# Reading a nanobody interface with a Laribacter PepSY domain-containing protein

The target, a PepSY domain-containing protein from Laribacter: MSPAPYAVALLAFSSTPVLADPPATPCTQAPRSEWMSDEKLLTAVRQQGYKLKRFDMERNCAEVEGWNAQGARVELRLDPTSARVVSCKYK

The starting binder, a nanobody (VHH): QVKLEESGGGLVQAGGSLRLSCAASERMINKFDVAWFRQAPGAEREFVAVILWGDGGTYYADSVKGRFTISRDNAKVTVYLQMNNLKREDTAVYFCAVIYYGDISTDADDYGYWGQGTQVTVSS

Computed backbone of the complex, before any changes:
Amino acid sequence: MSPAPYAVALLAFSSTPVLADPPATPCTQAPRSEWMSDEKLLTAVRQQGYKLKRFDMERNCAEVEGWNAQGARVELRLDPTSARVVSCKYK
Amino acid sequence: QVKLEESGGGLVQAGGSLRLSCAASERMINKFDVAWFRQAPGAEREFVAVILWGDGGTYYADSVKGRFTISRDNAKVTVYLQMNNLKREDTAVYFCAVIYYGDISTDADDYGYWGQGTQVTVSS
């Protein structure tokens, strides 16, 4: 039984320089009454091992710039109802 | 978004005093350590003083210790820098900045939000 070759599907997903980053999609459709408080969100982010530099609320996301546990710079978007990390972008 | 506004800068004679203010506009100010940095022409930003959110602990650069006092007015969410016995070497743009993490840091790169700065000029 041959190992399947990693068929490198060279799907060139090129982010062309003509396109700006797509607008951030909301992290939740839940109304603000269901969101965790900023204090609870910040605590949850720190409990996941992140050091925080900036924290902002945009487009129904908690947006965090900071460092992960290994010291790498990251940008996070979190669902404010649960502190679930929706995206993580390394810098 | 946290927005910071410094005020109280100006021209003062050596030996004089000034009081700088840093006002914050956001709900997050009560979770930040607040620091003053300064930048003389052609220099990098230099740490001056910090006040910690929790216990209100304060820390100072050696060059200003004993002359400058950082404090806060919790009712108005304003942080102050009282600068006494000013010297020509204190001439700089003074910035307030905030960091959430709560550790003492003298590294400007750790601070996430900055004011636009206020000029302090000490004449001889």

The site combined a helical surface of the target (D38, E39, L42 and R46), a loop residue (Y50) and strand residues (K51, L52, K53, R54, F55, D56 and W67). Residues are numbered sequentially along each chain, so the nanobody's positions do not follow an antibody numbering scheme. All structures and binding outcomes here were computed, and none was checked by experiment.

The starting binder engaged this site mainly through its CDR3 loop. Its Y100 rested against the target's L42 and L52, and its D110 formed a salt bridge with K51. Its D109 and G112 made backbone hydrogen bonds to the target's K53 and R54, respectively. Its Y113 lay against R54 and hydrogen-bonded to D56 and the backbone of F55. From CDR1, the binder's K31 formed a salt bridge with the target's E39.

Every substitution was made in the binder. Each design was built from, and compared with, the best sequence up to that point, called the parent sequence.

## K31->H and Y113->W

Together, K31->H in CDR1 and Y113->W in CDR3 left the nanobody a weaker predicted binder. The complex could not be modelled reliably, so the new contacts were unknown. Histidine is shorter than lysine and usually uncharged, which would make it a poorer partner for the target's E39. Tryptophan lacks the hydroxyl that tyrosine could offer near F55 and D56. Either substitution might have been responsible, and both were discarded.

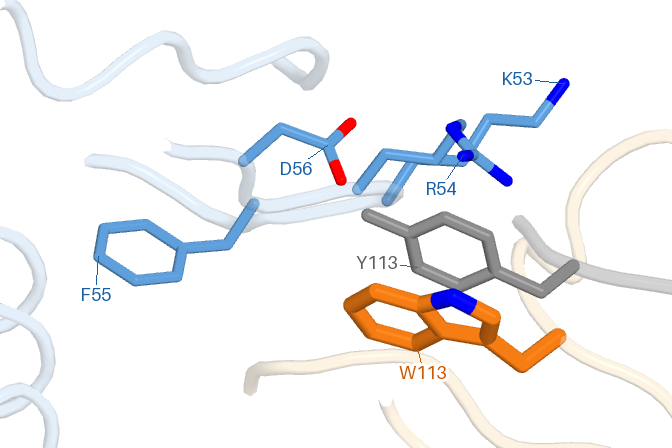
Y113->W beside the target's K53, R54, F55 and D56, with the old side chain in gray, the new one in orange and target residues in blue. Here and below, any dashes link polar atoms that lie close in one sampled model; only those that persist from model to model count as bonds in the text.

## Y113->Q

The Y113->Q design was built from the same parent sequence and was predicted to be the weaker binder. Again, no dependable binding geometry emerged. Glutamine can form hydrogen bonds, but it is flexible and has no broad ring to lay against the target's R54. This suggested that polarity alone could not replace tyrosine, and Y113 stayed.

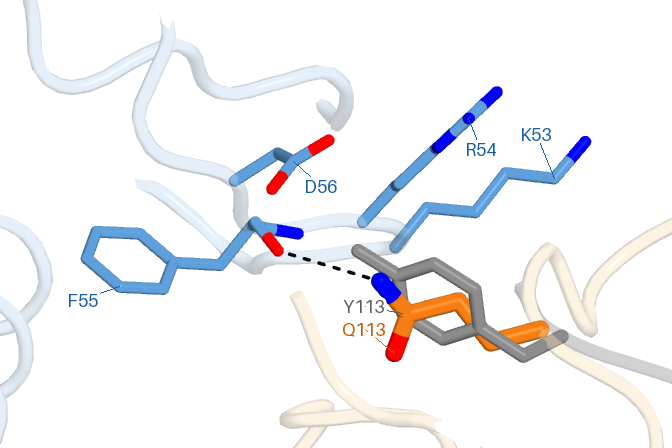
Y113->Q with the target's K53, R54, F55 and D56.

## M28->P

The predicted consequence of M28->P, in CDR1, was strengthened binding. Methionine had only grazed the target's D38 and L42, and proline made no consistent contact with the target. Elsewhere, the binder's Y100 gained a hydrogen bond to the backbone of the target's F55.

Proline restricts backbone motion, so it may have favored a useful loop shape, although its own contacts did not explain the gain. This design became the parent sequence.

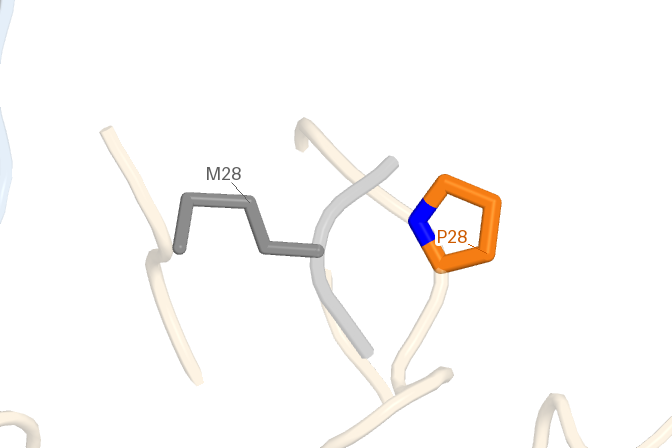
M28->P, with the old binder laid onto the new pose and no target residue near enough to be drawn.

## G112->N

According to the prediction, the G112->N design bound far worse than the parent sequence. This CDR3 glycine had made a backbone hydrogen bond to the target's R54, whereas the asparagine design could not be placed with confidence. Glycine fits tight spaces and adopts backbone angles that most residues find difficult. Adding a side chain plausibly crowded the target's strand or distorted the loop beside it. G112 was retained.

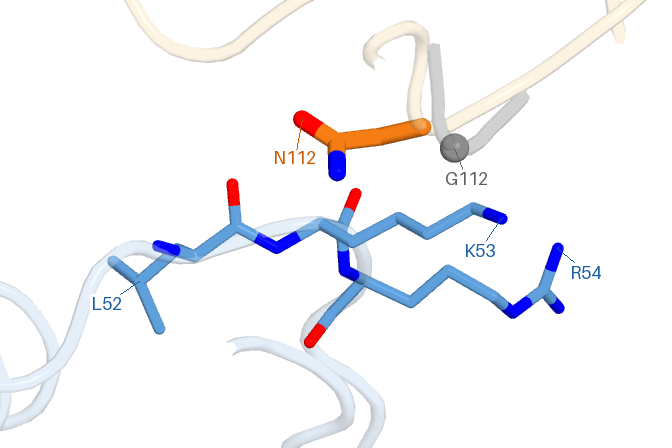
G112->N laid onto the earlier design's pose, near the target's L52, K53 and R54.

## D103->Y

D103->Y, in CDR3, made the nanobody a stronger predicted binder. In the parent sequence, aspartate had formed a salt bridge with the target's R46. Tyrosine instead nestled against R46, K51 and L52 and hydrogen-bonded to the backbone of L52.

Arginine and lysine have long hydrocarbon stems that an aromatic ring can cover, and this packing probably repaid the loss of an exposed charge pair. The gain came even though the binder's Y100 lost its hydrogen bond to F55 and its Y113 lost the one to D56. Y103 was carried forward.

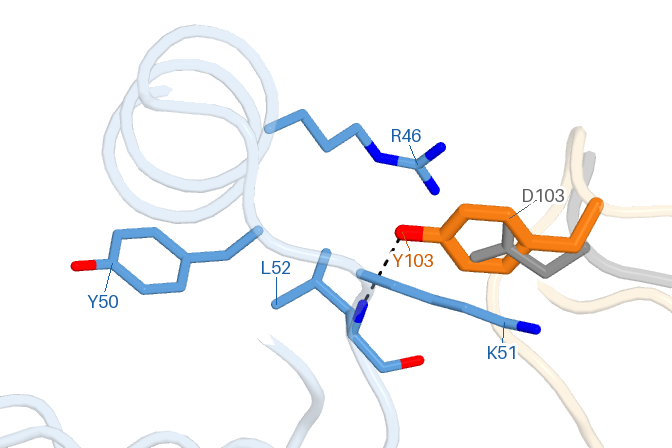
D103->Y among the target's R46, Y50, K51 and L52.

## Y101->H

Built on the new parent sequence, the Y101->H design was the weaker binder in the prediction. Both residues at this CDR3 position made a backbone hydrogen bond to the target's R46. The design also gained hydrogen bonds from the binder's Y100 to the backbone of F55, from Y103 to R46 and from Y113 to D56.

The contacts therefore did not explain the decline, a reminder that extra hydrogen bonds need not improve an interface. The larger tyrosine may have helped support the loop, and it was kept.

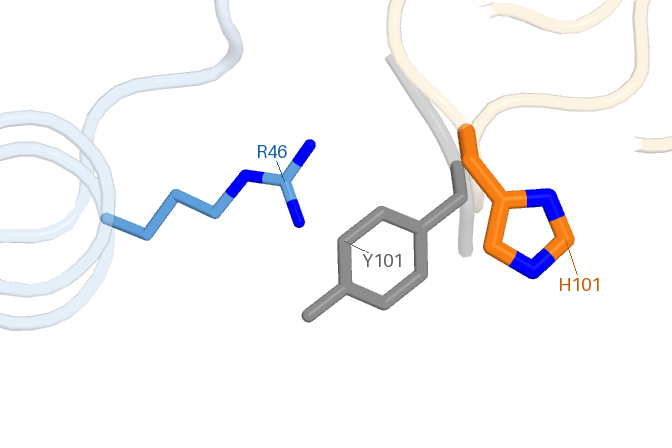
Y101->H next to the target's R46.

## Y100->F

Y100->F, in CDR3, resulted in strengthened predicted binding. Tyrosine had by now settled against the target's L42, L52, K53, R54 and F55, and phenylalanine touched the same residues. The binder's Y113 regained its hydrogen bond to D56, while its R27 lost a salt bridge with D38.

Phenylalanine is tyrosine without the hydroxyl. Burying a polar group is costly unless it finds a good partner, so the plain ring probably suited this leucine- and phenylalanine-lined patch better. F100 joined the parent sequence.

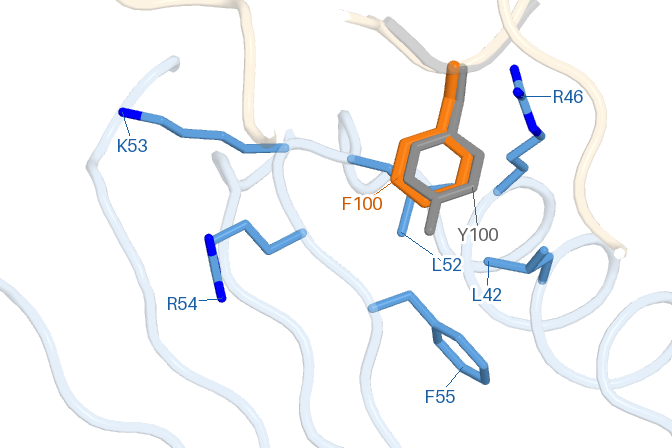
Y100->F with the target's L42, R46, L52, K53, R54 and F55.

## F100->L

The F100->L design was predicted to bind far worse than the parent sequence. Leucine still reached the target's L42, L52 and F55 but no longer met K53 or R54. New contacts elsewhere did not compensate: the binder's Q1 made a backbone hydrogen bond to D56, and its R27 formed a salt bridge with D38 and a hydrogen bond to the backbone of F55.

Hydrophobicity alone was apparently insufficient, and the patch seemed to need the reach and flat shape of a ring. F100 remained.

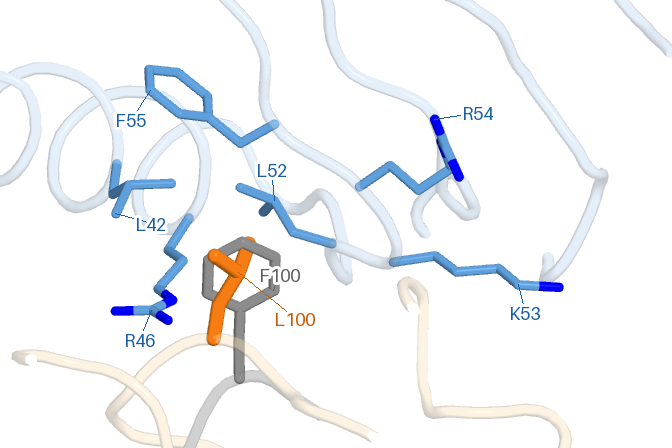
F100->L with the target's L42, R46, L52, K53, R54 and F55.

## N30->Y and Y111->F

N30->Y in CDR1 and Y111->F in CDR3 together yielded a stronger predicted binder. Asparagine had made no lasting contact, whereas Y30 hydrogen-bonded to the target's D38 and lay against D38, L42 and F55. Position 111 only brushed the target's K53, before and after.

Y30 extended the interface over a mixed polar and hydrophobic surface, which suits a ring with a hydroxyl. That was a plausible source of the gain, but neither substitution was tested alone, so the credit belonged to the pair. Both were carried forward.

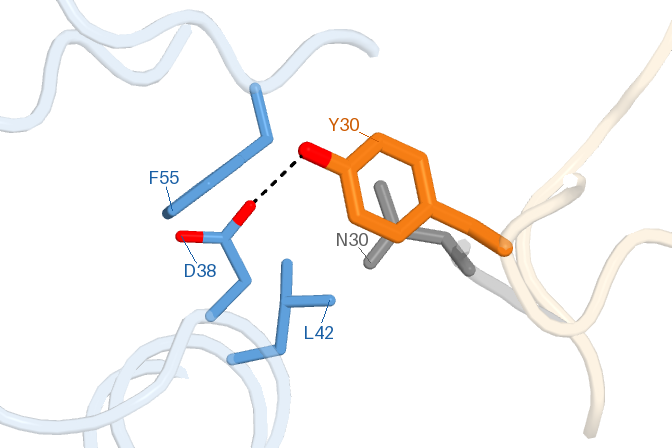
N30->Y beside the target's D38, L42 and F55.

## K31->L and F111->L

The design combining K31->L in CDR1 with F111->L in CDR3 was computed to be much the weaker binder. It had no trustworthy bound arrangement. Leucine could not reproduce the salt bridge between the binder's K31 and the target's E39. F111 had scarcely reached the target's K53, but its ring might have supported CDR3.

Both designs that replaced K31 had now fared worse, consistent with a useful charge there, though each carried a second substitution. The parent sequence was unchanged.

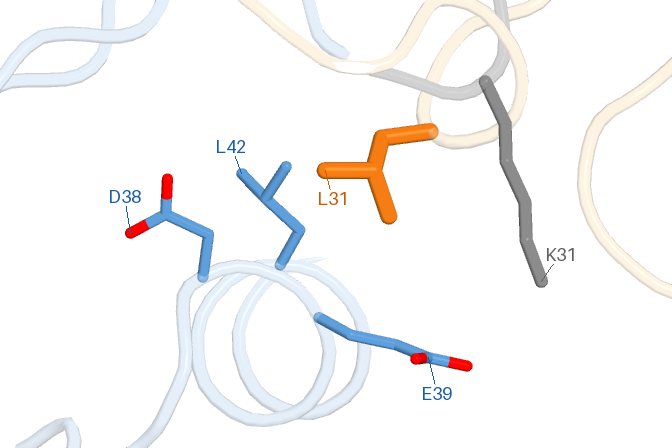
K31->L near the target's D38, E39 and L42.

## Y113->D

The expected consequence of Y113->D was greatly weakened binding. Tyrosine had covered the target's R54 and hydrogen-bonded to D56 and the backbone of F55, while the aspartate design gave no credible model of the complex. A negative charge might look attractive beside R54, but aspartate is short, has no ring and could be repelled by D56. Tyrosine stayed in place.

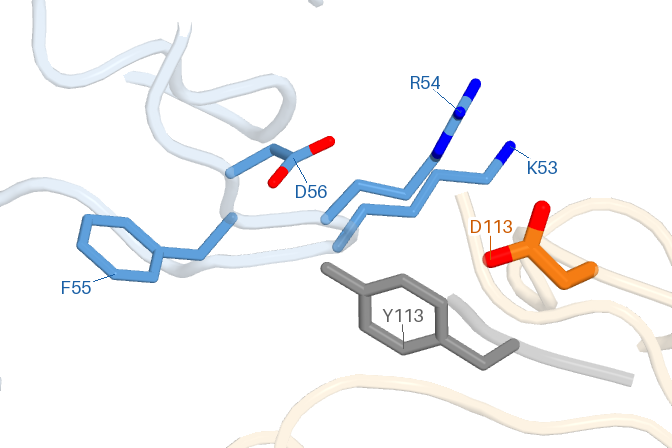
Y113->D with the target's K53, R54, F55 and D56.

## D110->F

According to the prediction, the D110->F design bound worse than the parent sequence. This CDR3 aspartate had formed a salt bridge with the target's K51, and phenylalanine replaced it with packing against K51 and W67. A similar exchange had helped at position 103, but here the charge seemed to be worth more than the added nonpolar contact. D110 was retained.

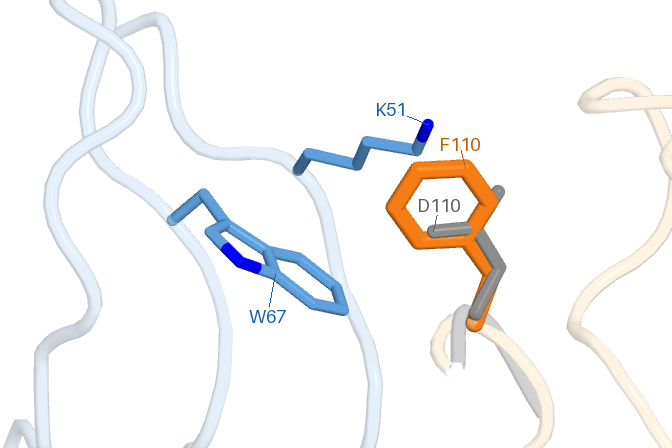
D110->F beside the target's K51 and W67.

## F100->D

F100->D left the nanobody a far weaker predicted binder. The aspartate design could not be positioned reliably on the target. It removed the ring that had spanned the target's L42, L52, K53, R54 and F55, and introduced a small, charged group that strongly prefers water. Despite the basic residues nearby, this patch appeared to favor aromatic packing, and F100 was kept.

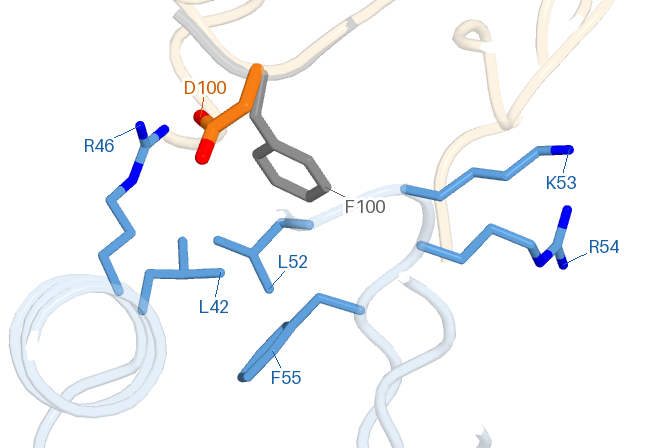
F100->D laid onto the earlier design's pose, with the target's L42, R46, L52, K53, R54 and F55.

## Y101->W and Y113->L

With Y101->W and Y113->L, both in CDR3, the design was predicted to be far weaker than the parent sequence. Its placement was too uncertain for contacts to be read. Y101 had made a backbone hydrogen bond to the target's R46, and bulkier tryptophan may have disturbed the loop there. Leucine at 113 offered neither a ring for R54 nor a polar group for F55 and D56. The effects could not be separated, and neither substitution was kept.

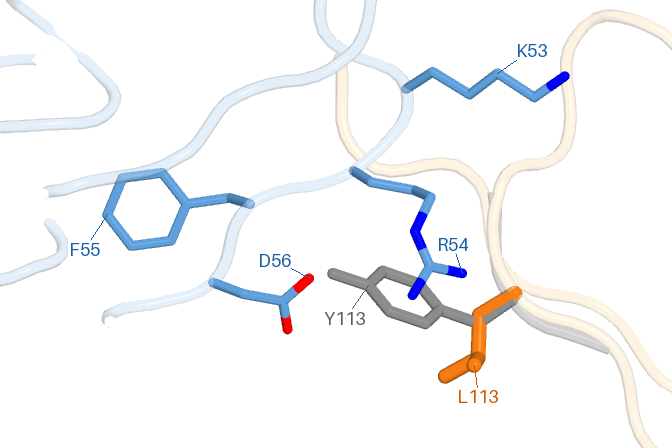
Y113->L laid onto the earlier design's pose, near the target's K53, R54, F55 and D56.

## Y113->W

On its own, Y113->W weakened predicted binding. Tryptophan leaned against the target's R54 and F55, but tyrosine's hydrogen bonds to D56 and the backbone of F55 were gone. Taken with the glutamine and aspartate designs, this suggested that the position favored a ring and a well-placed hydroxyl together. The parent sequence kept Y113.

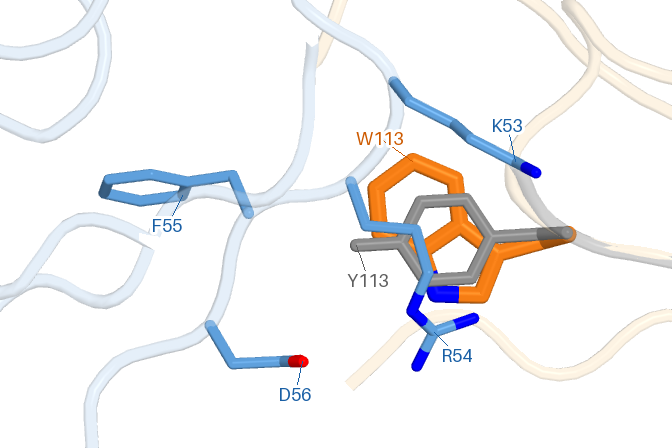
Y113->W with the target's K53, R54, F55 and D56.

## D110->E

The D110->E design was predicted to bind about as well as the parent sequence. Glutamate preserved the salt bridge with the target's K51, and its longer side chain also rested against K51 and W67. As with phenylalanine, reaching W67 brought no evident benefit. The negative charge seemed to matter more than side-chain length. With no clear gain, D110 stayed.

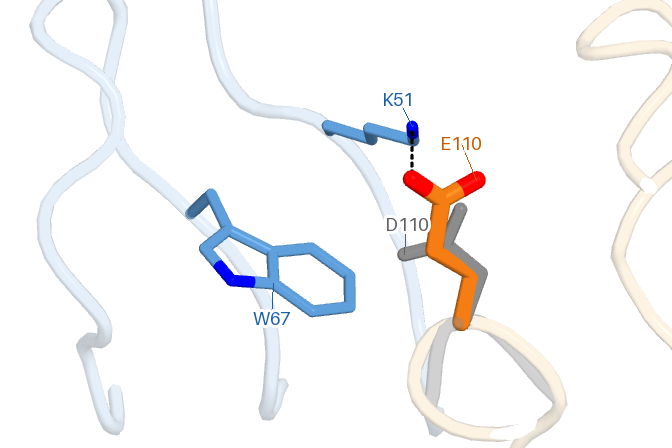
D110->E beside the target's K51 and W67, with the old binder laid onto the new pose.

## Y30->H

Y30->H, in CDR1, left the nanobody an about equally good binder in the prediction. Histidine remained against the target's D38 and L42 but lost tyrosine's hydrogen bond to D38 and its contact with F55. The binder's Q1 newly touched D56. The lost contacts were apparently dispensable or offset, and a smaller ring may have been enough. The parent sequence retained Y30.

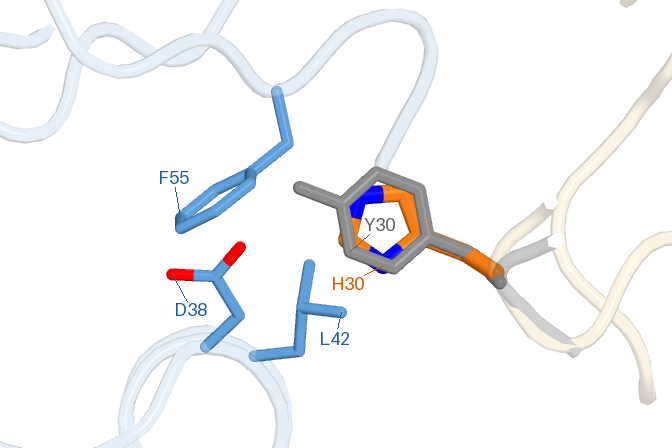
Y30->H beside the target's D38, L42 and F55.

## The final design

The best design overall: QVKLEESGGGLVQAGGSLRLSCAASERPIYKFDVAWFRQAPGAEREFVAVILWGDGGTYYADSVKGRFTISRDNAKVTVYLQMNNLKREDTAVYFCAVIFYGYISTDADDFGYWGQGTQVTVSS

It carried M28->P, N30->Y, Y100->F, D103->Y and Y111->F. It was predicted to bind far better than the starting nanobody, and its interface was modelled with confidence.

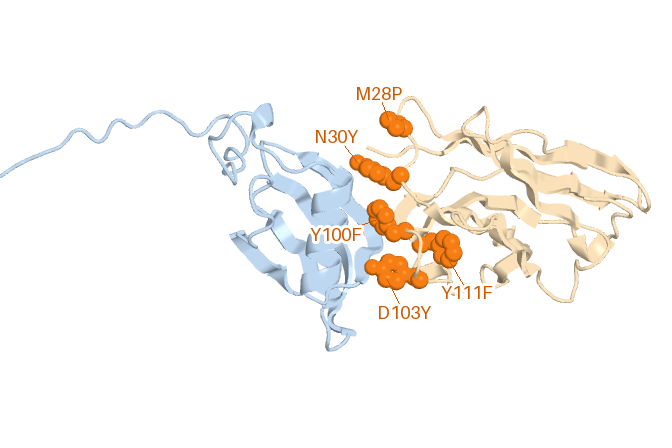
The whole final complex, with the target in pale blue, the binder in pale orange and the side chains that differ from the start as orange spheres.

## What the predictions favored against this target

The predictions favored aromatic side chains at three CDR3 positions. Phenylalanine at 100 covered the target's patch around L42, L52 and F55. Tyrosine at 103 lay across R46, K51 and L52. Tyrosine at 113 combined packing against R54 with hydrogen bonds to F55 and D56, and no replacement tried matched it.

Around these, the binder's D109 and G112 made backbone hydrogen bonds to the target's strand, and its Y101 made one to R46. Glycine was preferred at 112, tyrosine at 101, and either aspartate or glutamate at 110, opposite the target's K51. In CDR1, proline was favored at 28, and tyrosine or histidine served at 30. Lysine at 31, opposite the target's E39, and phenylalanine at 111 were supported only by paired substitutions.

The changes to avoid, by these predictions, were losing the ring at 100, replacing Y113, adding a side chain such as asparagine at 112, and trading the negative charge at 110 for hydrophobic bulk.